User: The target is the SCP domain-containing protein from Schistosoma japonicum.

Target sequence: MSKLQWSYQLAKLAENWTIHCIPKTSGLKFRNSSKWTYVGQNVAVVSKIRDAPAVWFNQHRNYNYTKNVCAAQKICADYKQLAYASTTHIGCAYKFCEKLNGTGKILVVCNYGPGYVI

Starting binder sequence: DKLEKFIKKVEKKIKDPKVKKEYKEIAKEFKKELKKAKNEDDEERKILFFLLQIAKLLGHEGGFDFFNFN

The predicted pose of the binder on its target:
């Protein structure tokens, strides 16, 4: 089994995105890397940094493993990225974003190399 | 304490012996790395990385919901 490695490059790219306090996945130009053709990304707004993986992983409940499809009108992309077998590196950053609406104000961004391709 | 209890709870839910072995190795390395944490930010990063590692490992178990603490 290939173990995930932390990538400081991916983490720096994530940090550069967090400074904008935008609770959405960045455009591809904000996560370019010479090492990977595609860098994937998960974004969450949480009250505790350690809650972000659960927010992403719990999307597995929307996923039909037999048919390999996401339930209609549901979101599975964050889960699919987390579980992507080919990902070898992860780098994350987080920022307290005072102006974000919702139950949490910490923006957590994780970049994945290689990212999940739909 | 709470993190240690979480680690043991997840271990008990894993049915596949090969997956359980890998999980134990990841948890062992995480505990080692956590002792090296320099400050609270470094500690949170190591916890985040651990949770992402086990999410990837357990993501193909289908129907397994290891983040549910109810």

Reply: All structures and binding outcomes discussed here are computed, and none is measured.

User: The first round is E25V/F67R. Binder E25, in helix 2, only grazes target K3, while F67, in a loop, rests against target P53, A54 and F57. What happens?

Reply: Predicted binding is essentially unchanged, so the starting design remains the parent for further edits. Neither new residue keeps a lasting contact with the target. Binder F66 picks up target A54, which may partly make up for the lost ring.

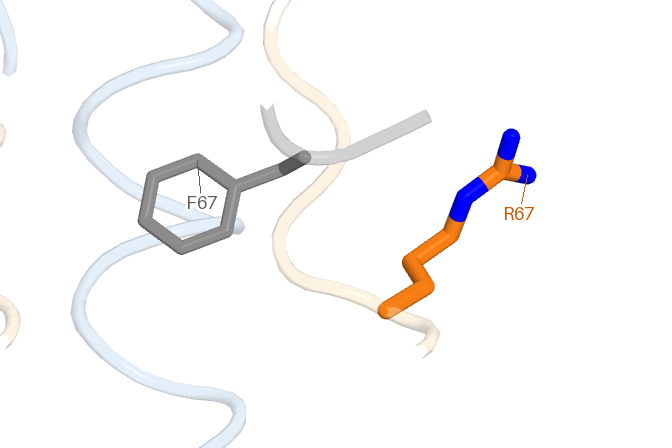
F67R with the old binder laid onto the new pose, the old side chain gray and the new one orange; target residues, blue in close-ups, are too distant to be drawn. The close-ups each come from a single predicted structure, whose polar contacts are dashed; the text follows the consensus of the predictions, so the two can differ.

User: What about L52F/K56R, in helix 3? L52 sits against target P53, W56 and I90. K56 touches target L4, A85 and T87 and hydrogen bonds to the A85 backbone.

Reply: Predicted binding is far weaker, and both edits are dropped. F52 also reaches target L82, C92 and C110, while R56 bonds to the backbone of target Y84 and T87 instead. The larger side chains may crowd the site despite the added contacts, though either could be responsible.

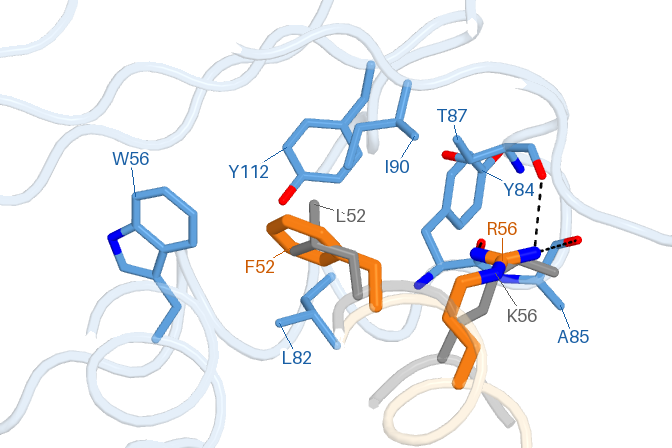
L52F/K56R with target W56, L82, Y84, A85, T87, I90 and Y112.

User: Next is G62E/N68I, in the binder's loop. G62 brushes target Y65, and N68 brushes target R61.

Reply: The pair is predicted to be neutral and is not kept. E62 settles against target Y65 and I68 skims target D51, but binder F67 loses target A54 and F57. The gain and losses may cancel.

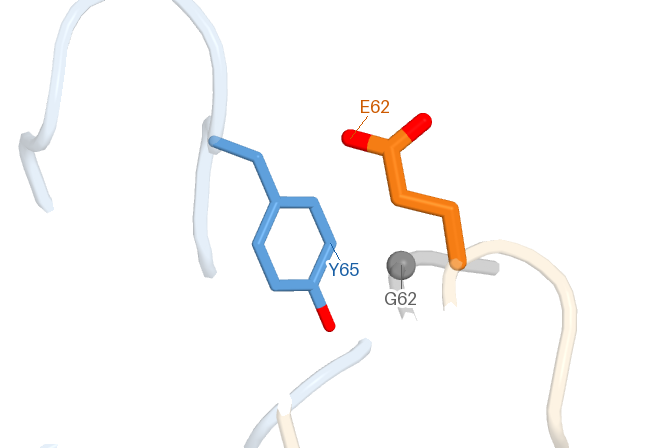
G62E with target Y65.

User: And R45K/G59A? R45, in helix 3, lies against target W6. G59, in the loop after that helix, hydrogen bonds through its backbone to target Y79.

Reply: This is predicted to improve binding and becomes the parent. K45 touches both target W6 and Y94, and binder D41 and E44 also close against Y94. A59 keeps the backbone bond and adds packing with target Y79 and A83. Its methyl group plausibly fills a small gap, but the edits cannot be credited separately.

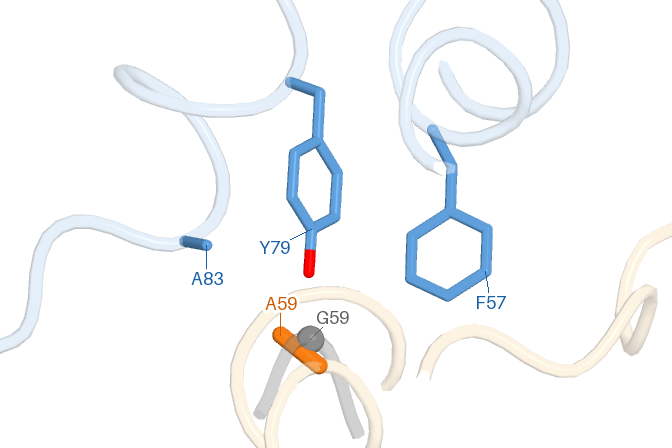
G59A with target F57, Y79 and A83.

User: K45R/F49I restores the arginine and alters another helix 3 position. K45 contacts target W6 and Y94, and F49 lies along target L4, Q5 and W6. How does it fare?

Reply: It is predicted to bind worse, so the parent stands. R45 touches only target W6, and I49 meets target W6 and I90 but gives up L4 and Q5. A branched side chain may cover this stretch less well than a flat ring, although the arginine could also contribute.

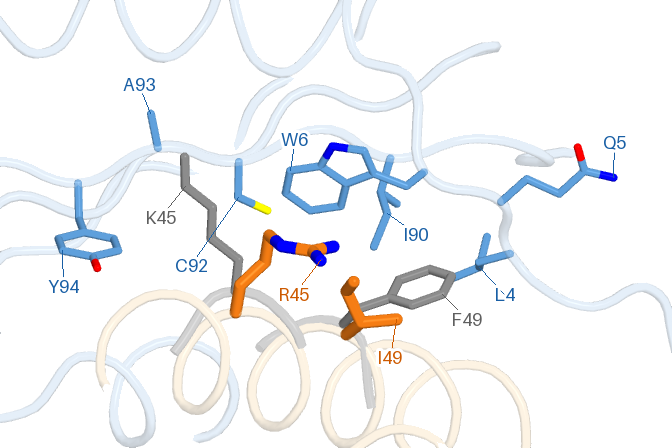
K45R/F49I with target L4, Q5, W6, I90, C92, A93 and Y94.

User: What does A55S do? A55, in helix 3, nestles against target F57 and L82.

Reply: Predicted binding is about the same, and the edit is left out. S55 keeps both contacts, which suggests there is room for a hydroxyl but no clear benefit from it in this parent.

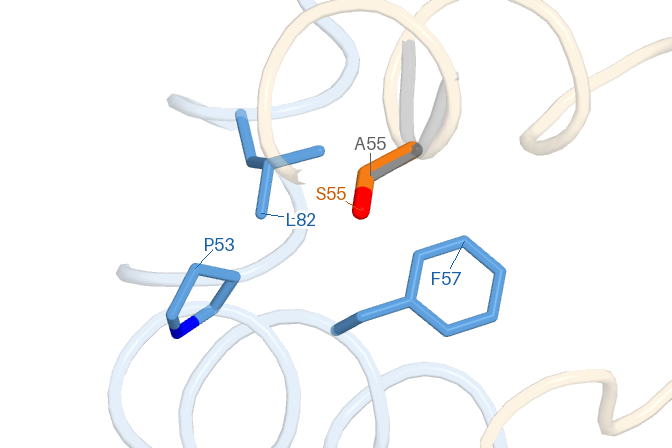
A55S with target P53, F57 and L82.

User: Then F66P. In the parent, this loop phenylalanine makes no consistent contact with the target.

Reply: Predicted binding is stronger, and F66P is carried forward. P66 lies against target F57, as do binder A59 and D65 now, and D65 also packs with target H60. A59 loses its backbone bond to target Y79. Proline restricts the backbone, so it may hold the loop in a shape that fits around target F57.

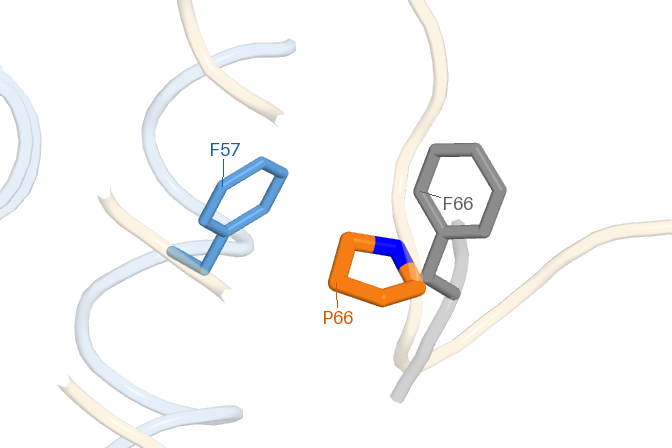
F66P with target F57.

User: Nearby in the loop, F64 only grazes target F57. How about F64I?

Reply: Predicted binding is effectively unchanged, and the parent stays. I64 is just as peripheral, so the ring seems dispensable. Binder A59 loses target F57 and D65 loses its packing with target H60, without an evident cost.

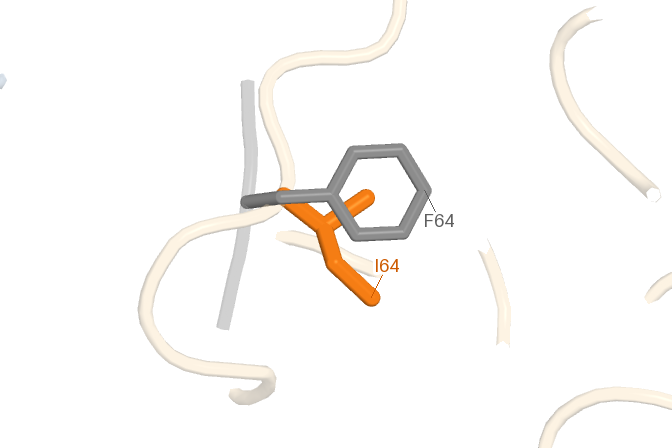
F64I, with no target residue near enough to be drawn.

User: Next comes A55P/F67M. A55 touches target F57 and L82, and F67 covers target P53, A54 and F57.

Reply: The pair is predicted to impair binding severely and is discarded. Both new residues keep the old partners, but binder L52 loses target L82, and A59 loses target F57 and Y79. Proline is the likelier cause, since it lacks the amide hydrogen a helix needs and position 67 earlier tolerated arginine. Neither edit is tested alone, however.

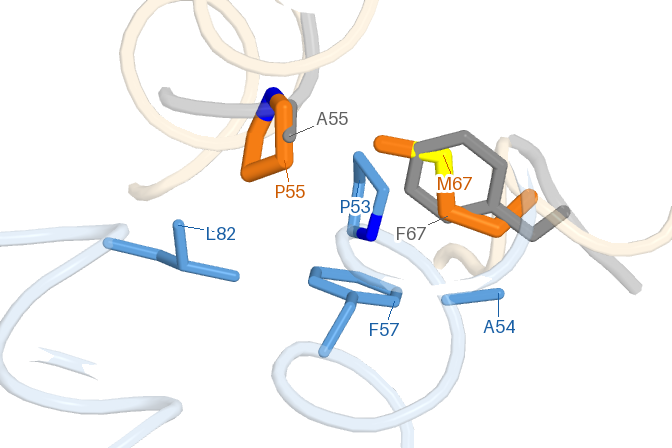
A55P/F67M with target P53, A54, F57 and L82.

User: What about E29Y/L57A? E29, in helix 2, has no stable target partner, and L57, in helix 3, just brushes target M1.

Reply: Predicted binding is reduced, so neither is kept. Neither new residue engages the target steadily, yet the loop loosens: binder A59 loses target F57, and binder H60 and D65 each lose a hydrogen bond. The effect may be indirect, through the binder's own packing.

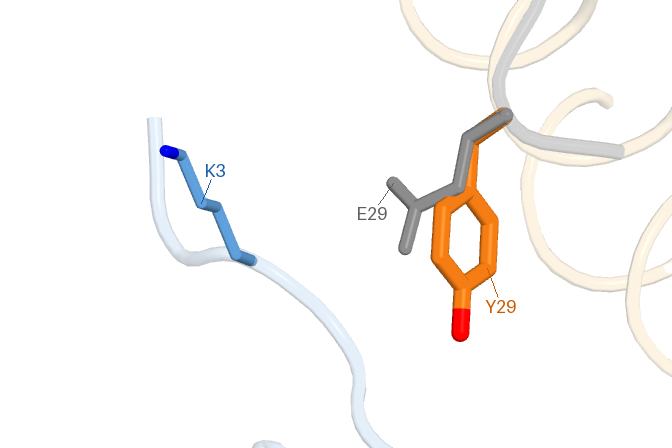
E29Y with target K3.

User: F49Y adds just a hydroxyl to the ring that lies along target L4, Q5 and W6. What is the result?

Reply: It is predicted to be deleterious, and F49 stays. Y49 hydrogen bonds to the backbone of target L4 and touches L4, W6 and I90, but no longer Q5. Binder K45 also loses target W6, and E44 loses target Y94. Accommodating the hydroxyl may cost more in packing than the bond returns.

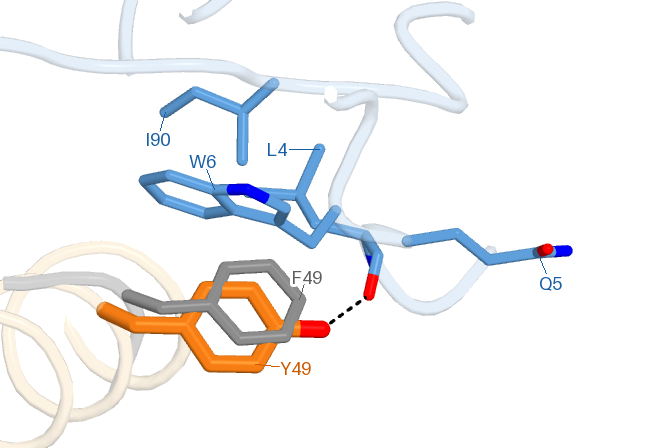
F49Y with target L4, Q5, W6 and I90.

User: And A59V? A59 currently sits among target F57, Y79 and A83.

Reply: The valine version is predicted to bind worse and is set aside. V59 retains target Y79 and A83 but not F57. Binder H60 loses its bond to the target A83 backbone, and binder D65 lets go of target H60. The space seems to suit a methyl group, with a branched side chain displacing the loop.

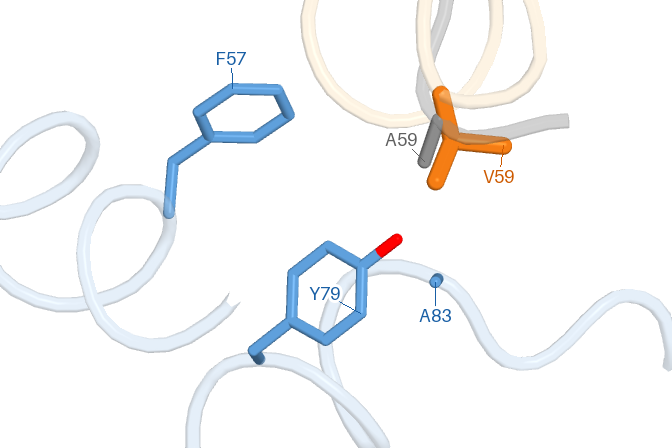
A59V with target F57, Y79 and A83.

User: Now L51P. This helix 3 leucine leans on target R50 and P53.

Reply: Predicted binding is much weaker, so the parent is retained. P51 touches only target P53. Binder E44 loses its salt bridge to target R50, I47 loses R50 too, and D41 loses its packing with target Y94. Proline probably distorts the helix that presents all these residues.

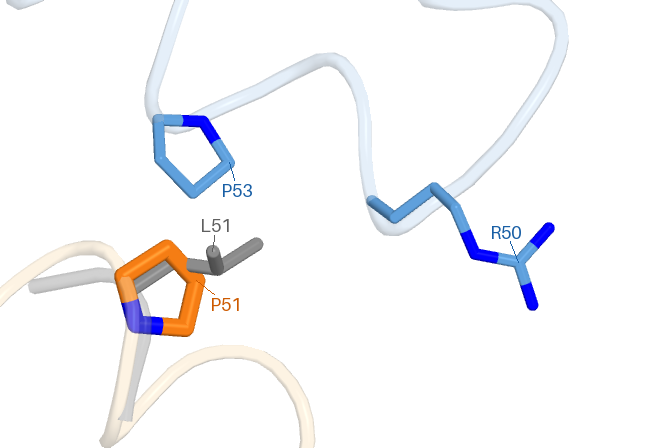
L51P with target R50 and P53.

User: What happens with L57F/P66S? Binder L57 skims target M1, and P66 rests against target F57.

Reply: Together they are predicted to impair binding and are not adopted. The new phenylalanine finds no lasting partner, and S66 only grazes target F57, N58, H60 and R61. Binder A59 loses target F57, and binder K2 comes near the like-charged target K48. A more flexible loop would fit the earlier gain from proline, but position 57 may share the blame.

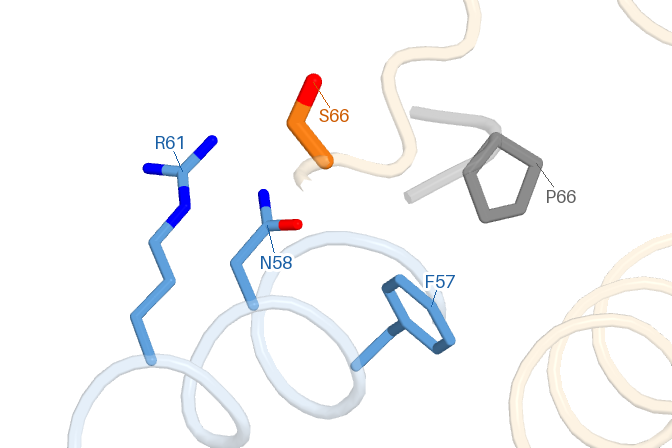
P66S with target F57, N58 and R61, the old binder laid onto the new pose.

User: L51Q returns to the leucine against target R50 and P53. How does glutamine do?

Reply: Predicted binding shows no real change, and L51 stays. Q51 keeps both contacts and hydrogen bonds to the target R50 backbone, while binder A55 loses target L82 and binder H60 loses its bond to target A83. The position apparently accepts a polar side chain that is compatible with a helix.

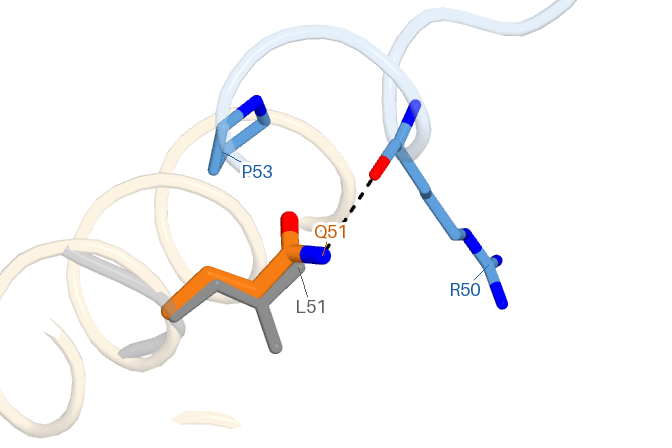
L51Q with target R50 and P53.

User: Then E40L, in helix 3, where the glutamate hardly reaches target Y94.

Reply: It is predicted to be neutral and is not taken up. L40 also only brushes target Y94, probably too distant for its hydrophobic surface to help.

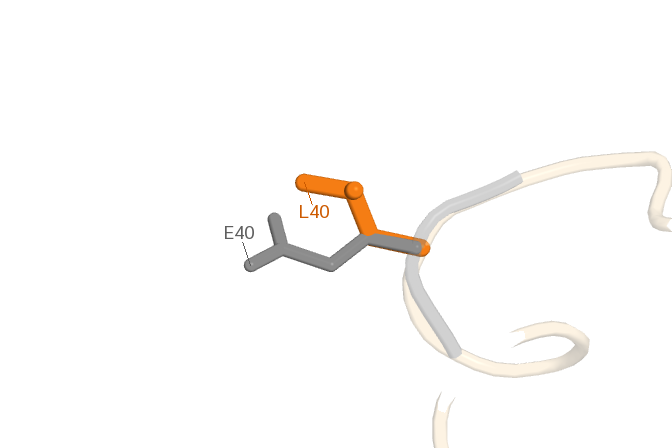
E40L, with no target residue near enough to be drawn.

User: What about H60V? Binder H60, in the loop, hydrogen bonds to the target A83 backbone and touches target A85.

Reply: The design is predicted to bind about as well as the parent, which stays. V60 gives up the bond and contacts target M1 and A85. Either the bond matters little or the new nonpolar contact offsets it.

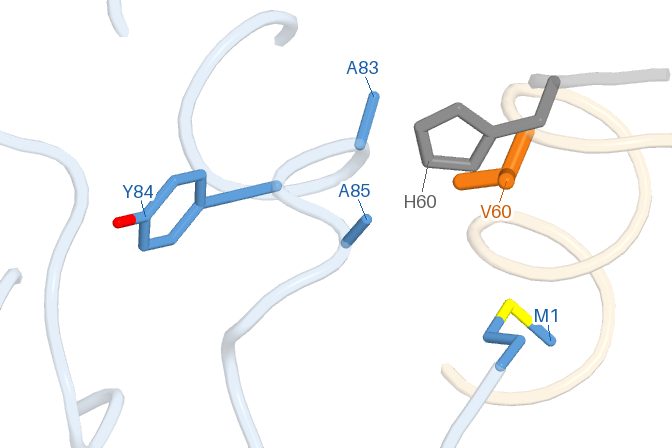
H60V with target M1, A83, Y84 and A85.

User: A55S comes up again, now in a parent carrying P66. A55 still touches target F57 and L82.

Reply: This time predicted binding is improved, giving a new parent. S55 keeps target F57 but not L82, binder E61 gains target Y65, and binder L52 and H60 lose target L82 and A83, respectively. These contacts do not explain the gain well. Since the edit was neutral before, the benefit may depend on the proline loop or reflect variation between predictions.

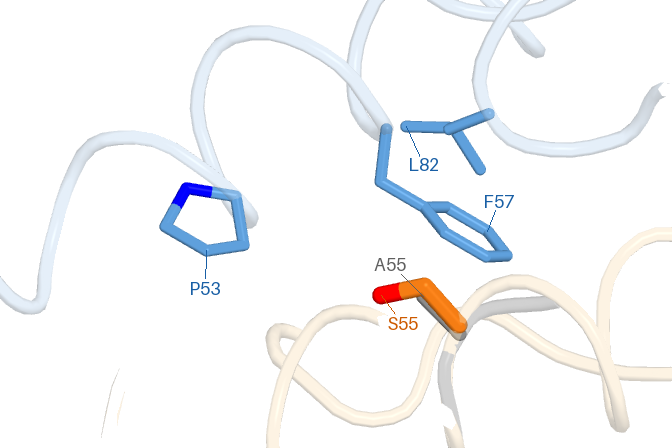
A55S with target P53, F57 and L82.

User: And L52Y/D65H? L52 sits against target P53, W56 and I90. D65, in the loop, touches target F57 and H60 and hydrogen bonds to the latter.

Reply: Predicted binding is greatly reduced, and both edits are dropped. The binder shifts on the target: Y52 leaves target P53 and W56 and lies against L4, L82, I90 and Y112, while H65 meets target Y65. Binder K56 loses its bond to target A85. As with phenylalanine, an aromatic ring at 52 may be too bulky, though losing D65 could matter too.

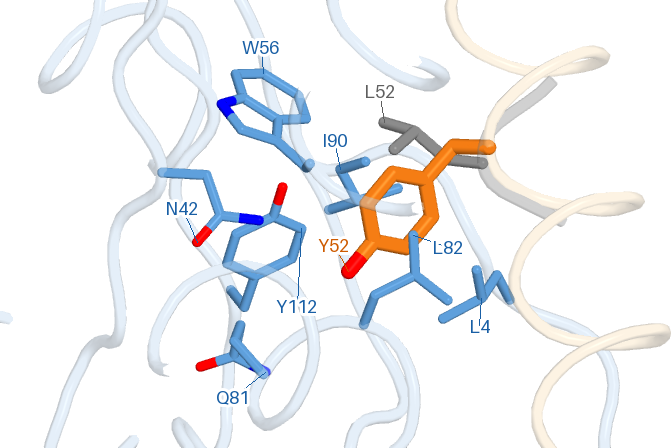
L52Y with target L4, N42, W56, Q81, L82, I90 and Y112.

User: Which design is best overall?

Reply: The one carrying R45K/A55S/G59A/F66P. It is predicted to bind far better than the starting design, with a confidently modelled interface.

Final binder sequence: DKLEKFIKKVEKKIKDPKVKKEYKEIAKEFKKELKKAKNEDDEEKKILFFLLQISKLLAHEGGFDPFNFN

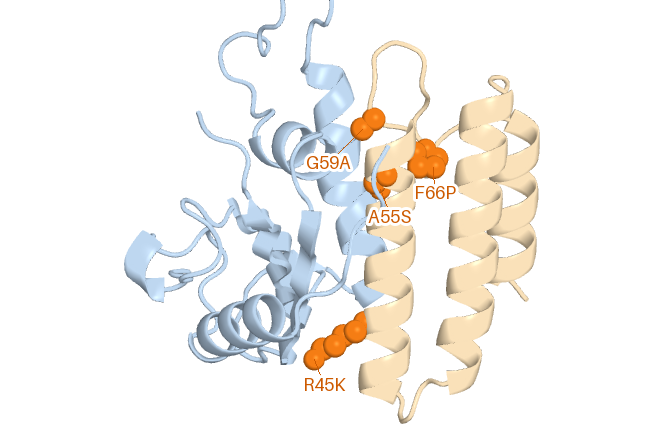
The whole final complex, with the target pale blue, the binder pale orange and side chains that differ from the start as orange spheres.

User: What does this target want from a binder?

Reply: The predictions favor an unbroken helix 3 with a nonpolar face: L48 against target I49, P53 and V108, F49 along target L4, Q5 and W6, and L52 against target P53, W56 and I90. Polar residues flank it, with D41 and K45 at target Y94, E44 paired with target R50, and K56 bonding to the backbone of target A85 and T87. Several of these are never edited, so their roles rest on modelled contacts alone.

Around target F57, the predictions favor small side chains, serine or alanine at binder position 55 and alanine at 59, along with proline at 66 in the loop. Position 51 accepts leucine or glutamine, and 40, 60 and 64 each tolerate the substitution tried.

They disfavor proline within helix 3, tyrosine at 49 and valine at 59. On the weaker evidence of paired edits, they also argue against aromatic rings at 52, isoleucine at 49 and replacing L57. An extra contact or hydrogen bond does not by itself improve predicted binding, and often comes with losses elsewhere along the interface.